The target is a PD-(D/E)XK endonuclease-like domain-containing protein from Peptostreptococcus.

Target sequence: MIEKEILDYRLDKLIFSQNMLSAWKRSKKEFIDKYIRHIFWSDDSQLDRDYEQNMSYGRDFHLMCQRIFLGIDPIRSTSDYDKDLDRVKKIYRLYKNRYGQDVIFLPEHRIELKDRIQATYDLLVKVYENGELIRLDIWDWKTERKKIEKNYAENKMQTRVYMYVCKESIGSDLDYENIRMYYYQPAIDRQVMVDYSEDRHAANRNIIYSIIGEIRNLKLEDLREEV

Starting nanobody, numbered sequentially like the target: QVQLQESGGGLVQAGGSLRLSCAASGRTFSDLNMGWYRQAPGKERELVATIAVAGDIDYADSVRGRFTIARDNAKNTVYLQMNSLNPEDTAVYYCNAEEWNPRIFKVTDYWGQGTQVTVSS

The two are predicted to dock like this:
Amino acid sequence: MIEKEILDYRLDKLIFSQNMLSAWKRSKKEFIDKYIRHIFWSDDSQLDRDYEQNMSYGRDFHLMCQRIFLGIDPIRSTSDYDKDLDRVKKIYRLYKNRYGQDVIFLPEHRIELKDRIQATYDLLVKVYENGELIRLDIWDWKTERKKIEKNYAENKMQTRVYMYVCKESIGSDLDYENIRMYYYQPAIDRQVMVDYSEDRHAANRNIIYSIIGEIRNLKLEDLREEV
Amino acid sequence: QVQLQESGGGLVQAGGSLRLSCAASGRTFSDLNMGWYRQAPGKERELVATIAVAGDIDYADSVRGRFTIARDNAKNTVYLQMNSLNPEDTAVYYCNAEEWNPRIFKVTDYWGQGTQVTVSS
Repeated sequence: MIEKEILDYRLDKLIFSQNMLSAWKRSKKEFIDKYIRHIFWSDDSQLDRDYEQNMSYGRDFHLMCQRIFLGIDPIRSTSDYDKDLDRVKKIYRLYKNRYGQDVIFLPEHRIELKDRIQATYDLLVKVYENGELIRLDIWDWKTERKKIEKNYAENKMQTRVYMYVCKESIGSDLDYENIRMYYYQPAIDRQVMVDYSEDRHAANRNIIYSIIGEIRNLKLEDLREEV
Repeated sequence: QVQLQESGGGLVQAGGSLRLSCAASGRTFSDLNMGWYRQAPGKERELVATIAVAGDIDYADSVRGRFTIARDNAKNTVYLQMNSLNPEDTAVYYCNAEEWNPRIFKVTDYWGQGTQVTVSS
């Protein structure tokens, strides 16, 4: 049971991420349980173990991708995803071969806007020409095998938050068409590119702030679980 | 479209030298990552050397220090200088051009017809 003072404090401390906004859109109850009540599993159930295993697998893959883009590439001897990592290494090679020292990689890069909206990018790529930033490429590694469709990618909350945060920060001086986002599925060697525009940026702003407004208007009665 | 034509192969004694050339046509050569691959009879084609658009060069361990790759963008030509040749270098040598379109993430490889290098003992 949460008191009004605790609710107000926790709402005031929120830093809005795409995961948080997505949880709200799926279920107000899911959001409240995770981000307001901080409900944890009461024991090591099979569900808890499966969740941690899935998170650990994805975390390990993303850690290896981070190492690749830092130029640290130790020999791995696992058949499970060596091929997948080779495909990510090819992306690194393509950038380096084309741009040399005119490209900067920011793996696992976190940006927080002053109004507490944040994104953590699997990879943010900065491309320069004659010392000036000319392009930003956002990459997100997806380990699932089910093909990601372009329309679905364009409308994901992750896409909206990541491109919005990028444009409002590191990309503030870039034209919208010079900001791109890629979802890459190494298991099937497939990428989906999402373009950006002023219209998409405005739509993303409206959607993001509408959801944040709803979250900030949570009342104690919304947390009530009893009659 | 990119068309690649190799030249400079032939028969040489062990310890000798050869210089391979690959002339490219059809696209802007300076936008291509260039490379040399080789294939000995009964073996898979293997990387020998690459020279990137940005100028980075890479060599297979088996040829490092003996082979030198270079490009002349004014002549649309890539070269492979092969020194201290041994019989294990005997293969058909293929020129490769790699074109990358970063906007749609499309990679296209172009290959030459190959030129035979035979190193006698």

All structures and binding effects here come from computation, not measurement.

What does Asn33Leu + Ala54Gln + Pro102Lys do to the starting nanobody?

Prediction: The combination is strongly deleterious. Originally, Asn33 grazes target Asn97, while the backbones of Ala54 and Pro102 hydrogen-bond to target Asn97 and Tyr182, respectively. The variant cannot be placed reliably on the target, and no single mutation can be blamed. The starting design remains the current lead.

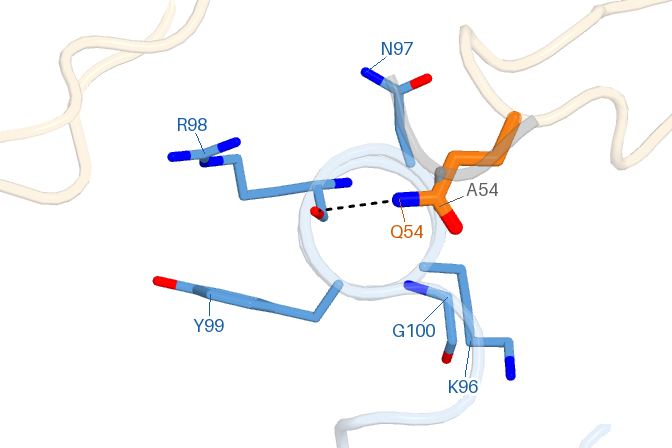
Ala54Gln is shown with the old side chain gray, the new one orange, and target residues Lys96 to Gly100 blue. These views use one predicted model apiece and draw its polar contacts as dashes; some don't hold up in repeat predictions, and the text doesn't count them.

How does Arg103His + Ile104Leu in CDR3 fare?

Prediction: This pair is neutral, and the current lead stays. His103 gives up arginine's salt bridge to target Asp195 and packing against target Met193, but replaces a like-charge encounter with target Arg180 by a hydrogen bond. These effects may cancel. Leu104 keeps the backbone hydrogen bond to target Gln191.

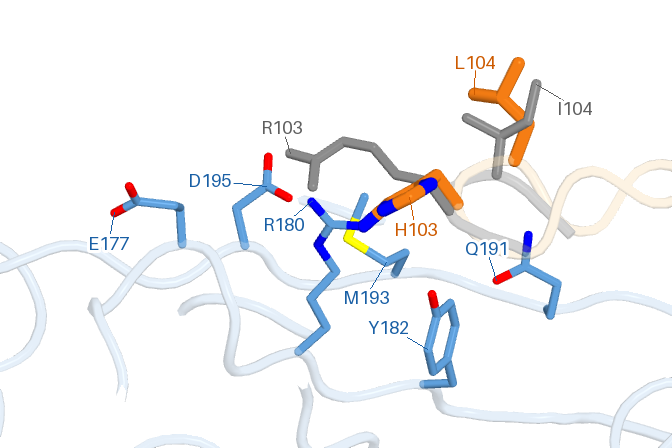
Arg103His + Ile104Leu appears beside target Arg180, Gln191, Met193 and Asp195.

What follows from Glu98Asp + Ile104Pro?

Prediction: The effect is highly deleterious, with no dependable binding arrangement. The shorter aspartate may struggle to reach Glu98's salt-bridge partner, target Arg93. Proline restricts the backbone and lacks an amide hydrogen, which could disrupt position 104's bond to target Gln191.

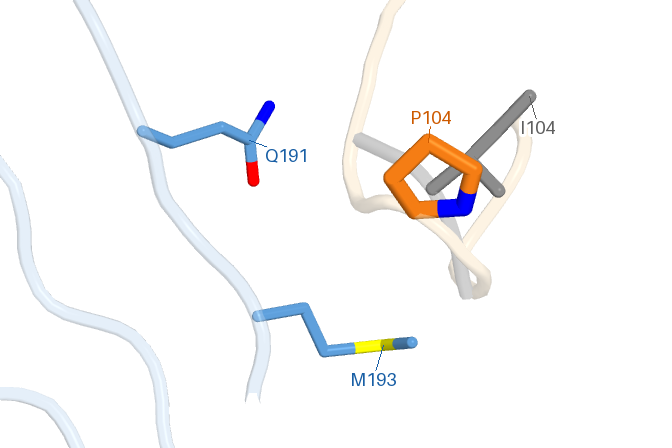
Ile104Pro is drawn with target Gln191 and Met193.

What happens with Val107Thr alone?

Prediction: This mutation is beneficial. Valine at this CDR3 position rests against target Leu94. Similarly shaped threonine preserves that contact and adds a hydrogen bond to target Lys90, so its hydroxyl appears to suit the polar edge of a hydrophobic patch. The variant becomes the current lead.

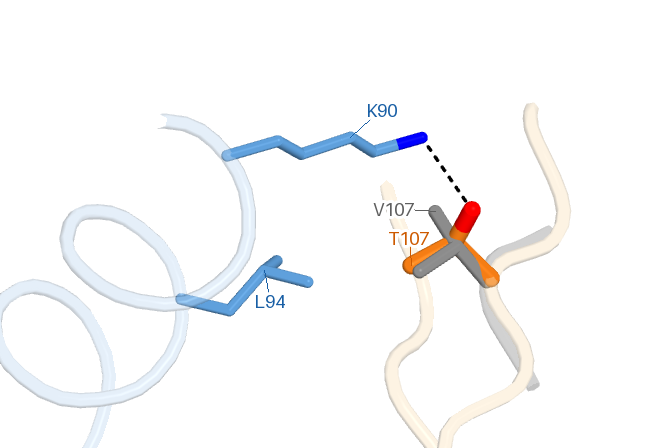
Val107Thr is shown near target Lys90 and Leu94.

How does the current lead respond to Arg103Tyr?

Prediction: Tyrosine is deleterious and is not kept. It retains the packing against target Arg180 and Met193 and the backbone bond to target Tyr182, but the salt bridge to target Asp195 becomes a hydrogen bond. Losing that charge pairing may outweigh relief from repulsion by target Arg180.

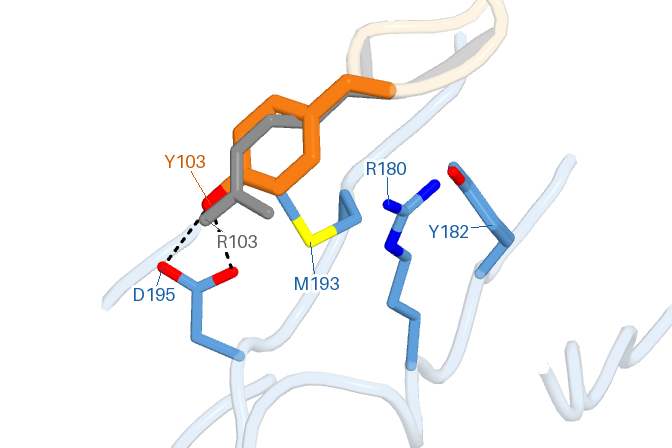
Arg103Tyr appears among target Arg180, Tyr182, Met193 and Asp195.

What is the effect of Val53Leu + Arg103Met + Phe105Gly?

Prediction: Together they are severely deleterious, leaving the complex uncertain. Glycine removes the ring that nestles against target Ile91, Leu94, Tyr95, Trp139 and Gln191, and methionine cannot form a salt bridge with target Asp195. Either loss could matter, as could enlarging CDR2's Val53, which contacts target Asn97 and Arg98.

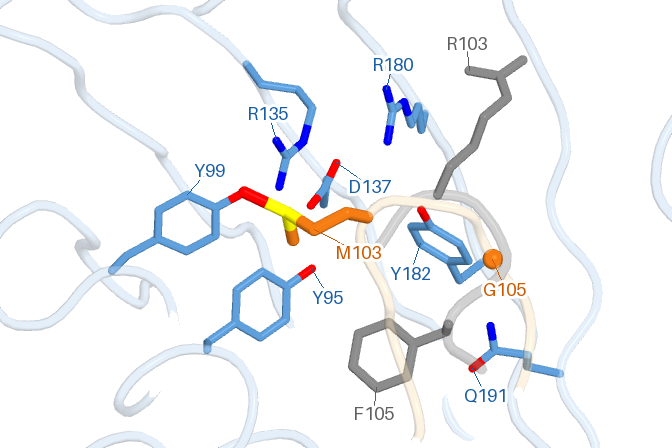
Arg103Met + Phe105Gly is drawn with target Tyr95, Arg180, Tyr182 and Gln191.

What about Glu98Thr + Arg103Lys + Thr107Ser?

Prediction: This variant is strongly deleterious and has no trustworthy placement. Lysine keeps a positive charge and serine a hydroxyl, but Thr98 cannot sustain the salt bridge to target Arg93. Serine also offers target Leu94 less surface, so several causes are plausible.

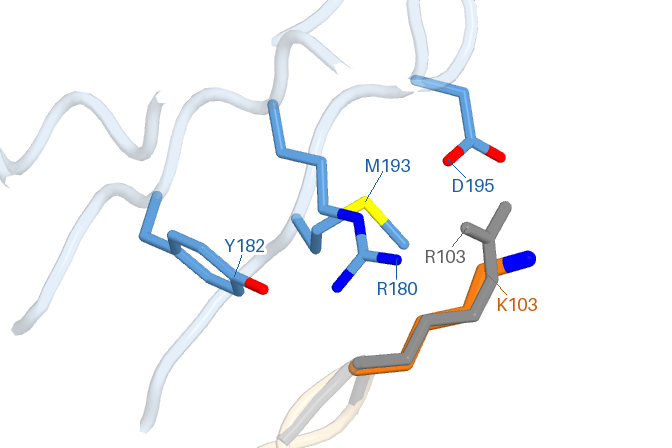
Arg103Lys is shown with target Arg180, Tyr182, Met193 and Asp195.

How does Ala54Val + Trp100Ser compare with the current lead?

Prediction: It is deleterious by a wide margin, and its contacts cannot be established. Serine probably cannot replace tryptophan's broad coverage of target Leu94, Tyr95, Arg98 and Tyr99. Branched valine may also crowd the spot where Ala54 meets target Asn97 and Tyr99.

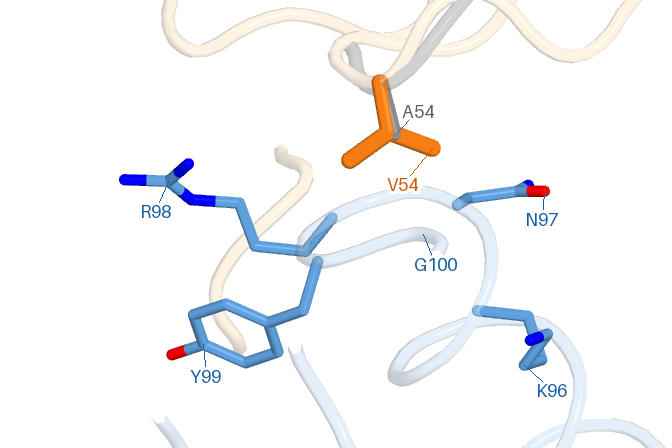
Ala54Val, overlaid on the earlier design's pose, appears beside target Lys96 to Gly100.

What comes of Glu98Ile + Ile104Lys + Phe105Tyr?

Prediction: The result is highly deleterious, without a reliable docking geometry. Isoleucine removes the charge paired with target Arg93, lysine adds a positive charge beside the binder's Arg103, and tyrosine brings a hydroxyl to Phe105's largely hydrophobic site. Their contributions cannot be separated.

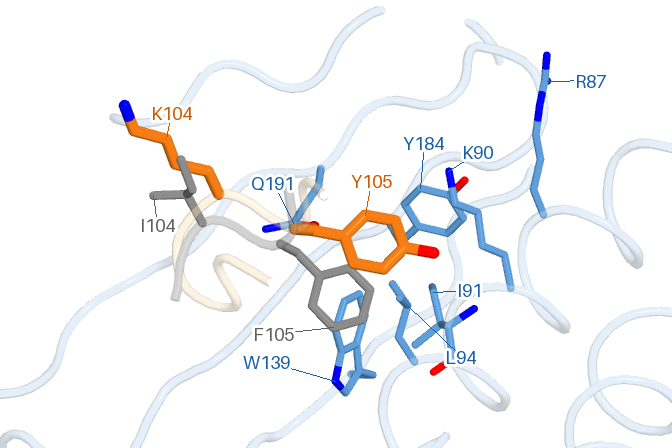
Ile104Lys + Phe105Tyr is drawn with target Ile91, Leu94, Trp139 and Gln191.

What does Val53Trp + Ala54Glu + Ile104Glu do?

Prediction: These mutations are severely deleterious as a set, and the binding mode is unresolved. In the current lead, positions 53 and 54 bond backbone to backbone with target Asn97, a close approach that larger side chains might obstruct. Glu104 also introduces a charge where the binder's backbone meets target Gln191.

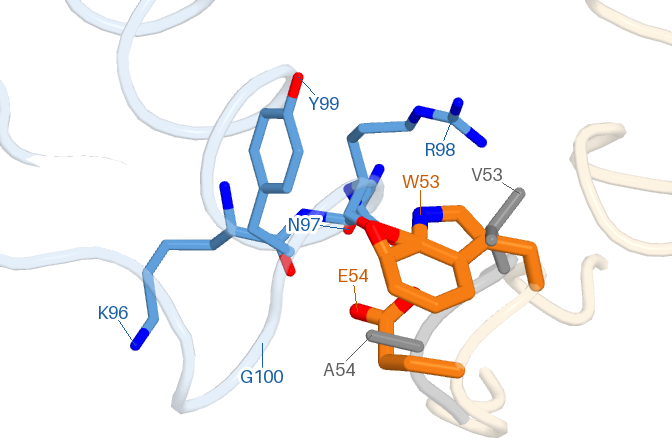
Val53Trp + Ala54Glu is shown alongside target Asn97, Arg98 and Tyr99.

How does Trp100Met + Arg103Asp + Phe105Met turn out?

Prediction: A large deleterious effect follows, with no well-defined complex. Flexible methionines replace both aromatic side chains that lie against target Leu94. Aspartate reverses the charge facing target Asp195, possibly turning attraction into repulsion.

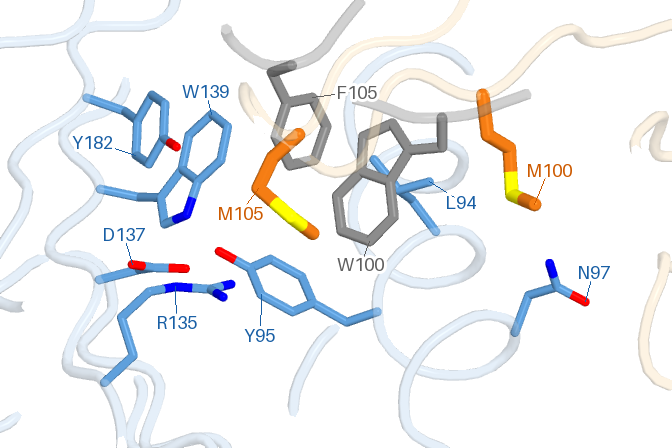
Trp100Met + Phe105Met appears with target Leu94, Tyr95, Trp139 and Tyr182.

What happens with Asn33Asp + Ile104Thr?

Prediction: The pair is beneficial and joins Val107Thr in the current lead. Where asparagine only brushed target Asn97, Asp33 in CDR1 packs against it and forms a hydrogen bond, plausibly because carboxylate is a good acceptor. Thr104 retains the backbone bond to target Gln191. Meanwhile, binder Pro102 switches its backbone bond from target Tyr182 to Arg180, binder Thr107 gains packing against target Lys90, and binder Trp100 loses touch with target Tyr95 and Tyr99.

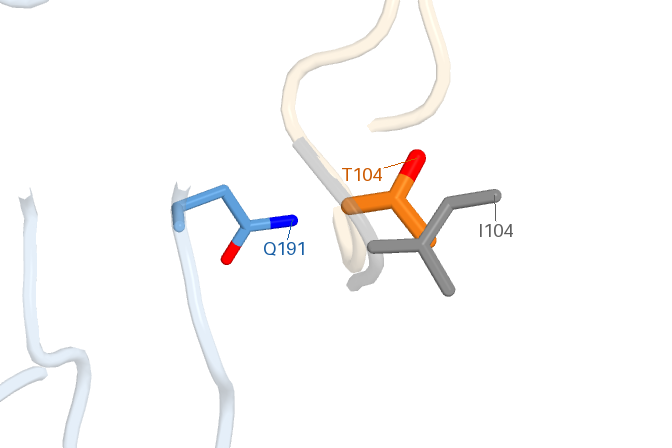
Ile104Thr is shown next to target Gln191.

What is the effect of Asp31Asn + Arg103Glu?

Prediction: It is strongly deleterious, and the variant's position on the target is uncertain. Asp31 in CDR1 only skims target Arg98, whereas Arg103 pairs with target Asp195. Charge reversal at 103 is therefore the likelier cause, though it is not tested alone.

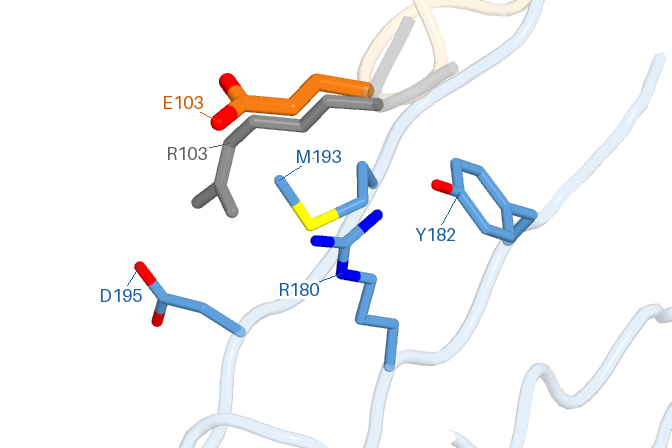
Arg103Glu is drawn among target Arg180, Tyr182, Met193 and Asp195.

How does Ala52Gly + Arg103Lys + Thr104Gln fare?

Prediction: This combination is highly deleterious. Gly52 loses most of alanine's contact with target Asn97, and Lys103, although positive, misses the salt bridge to target Asp195. Gln104 keeps the backbone bond to target Gln191. Binder Asp33 and Val53 also lose contact with target Asn97 and Arg98, respectively, suggesting a wider loosening.

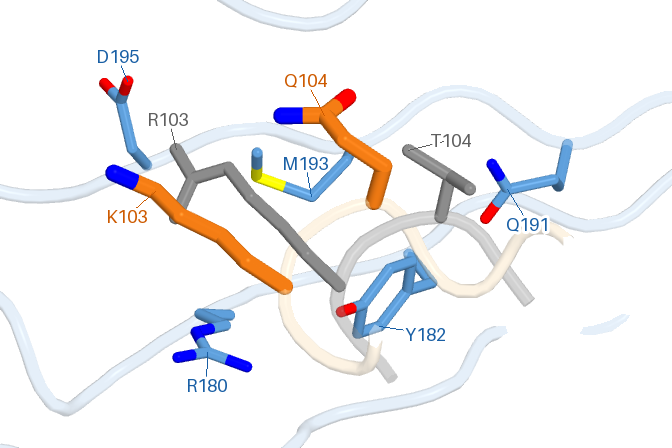
Arg103Lys + Thr104Gln appears near target Arg180, Gln191, Met193 and Asp195.

What does Asp33Thr do by itself?

Prediction: The mutation is strongly deleterious, so Asp33 stays. Its hydrogen bond and packing with target Asn97 give way to a glancing contact. Threonine is polar too, but apparently lacks the reach or charge that suits this amide.

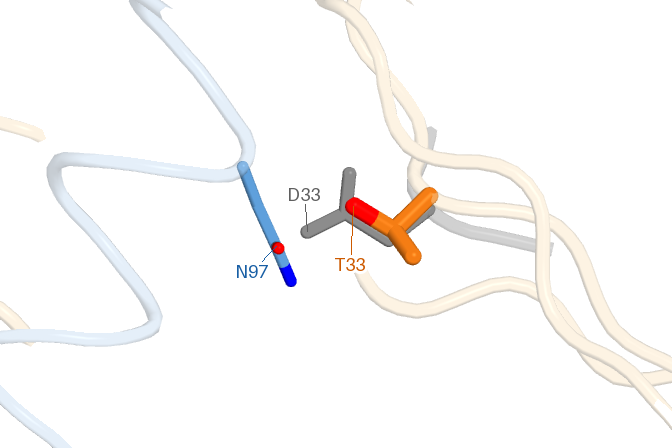
Asp33Thr is shown beside target Asn97.

What follows from Met34Ile + Trp100Leu + Pro102Ile?

Prediction: The set is beneficial and enters the current lead. Ile34 makes no consistent target contact. Leu100 still meets target Leu94 but no longer target Arg98, and Ile102 keeps the backbone bond to target Arg180. The backbone bond to target Gln191 passes from binder Thr104 to Phe105, and binder Lys106 now rests against that glutamine. Binder Thr107 loses its packing against target Lys90. These exchanges do not clearly explain the gain.

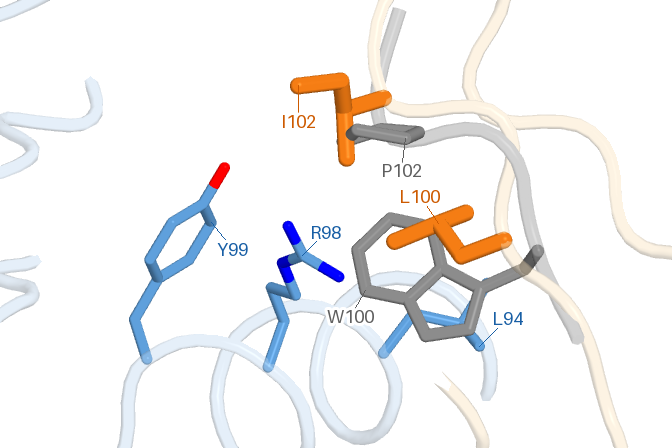
Trp100Leu + Pro102Ile is drawn with target Leu94, Arg98 and Tyr99.

The best design overall carries Asn33Asp + Met34Ile + Trp100Leu + Pro102Ile + Ile104Thr + Val107Thr, a combination predicted to be strongly beneficial relative to the start, with a confidently modelled interface.

Final sequence: QVQLQESGGGLVQAGGSLRLSCAASGRTFSDLDIGWYRQAPGKERELVATIAVAGDIDYADSVRGRFTIARDNAKNTVYLQMNSLNPEDTAVYYCNAEELNIRTFKTTDYWGQGTQVTVSS

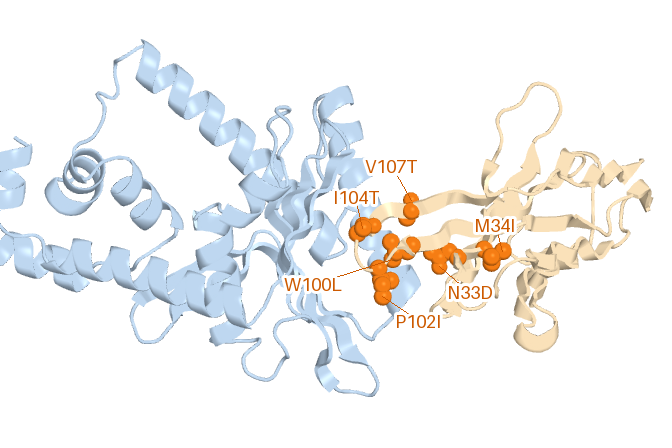
The final complex shows the target in pale blue and the binder in pale orange, with mutated side chains as orange spheres.

The predictions favor a binder that engages both the target's helical stretch from Lys90 to Tyr99 and the neighboring strands. Around target Asn97, they favor aspartate at binder position 33 and retaining compact Ala52, Val53 and Ala54, the latter two bonding through their backbones. Along the helix, binder Glu98 supplies a negative charge for target Arg93, and binder Thr107 combines a hydrogen bond to target Lys90 with packing against target Leu94.

Binder Phe105 and Leu100 cover the hydrophobic patch around target Leu94, so position 100 need not be aromatic. On the strand side, the binder's backbone at 102, 103 and 105 bonds to target Arg180, Tyr182 and Gln191, respectively, while Arg103 reaches target Asp195 in the adjoining loop. Histidine at 103 is tolerated alongside Ile104Leu.

The clearest choices to avoid in the binder are threonine at 33 and tyrosine at 103. Acidic residues or lysine at 103, bulkier residues at 53 and 54, serine at 100, proline at 104 and replacements for Glu98 or Phe105 also look unfavorable, although that evidence comes only from combined mutations.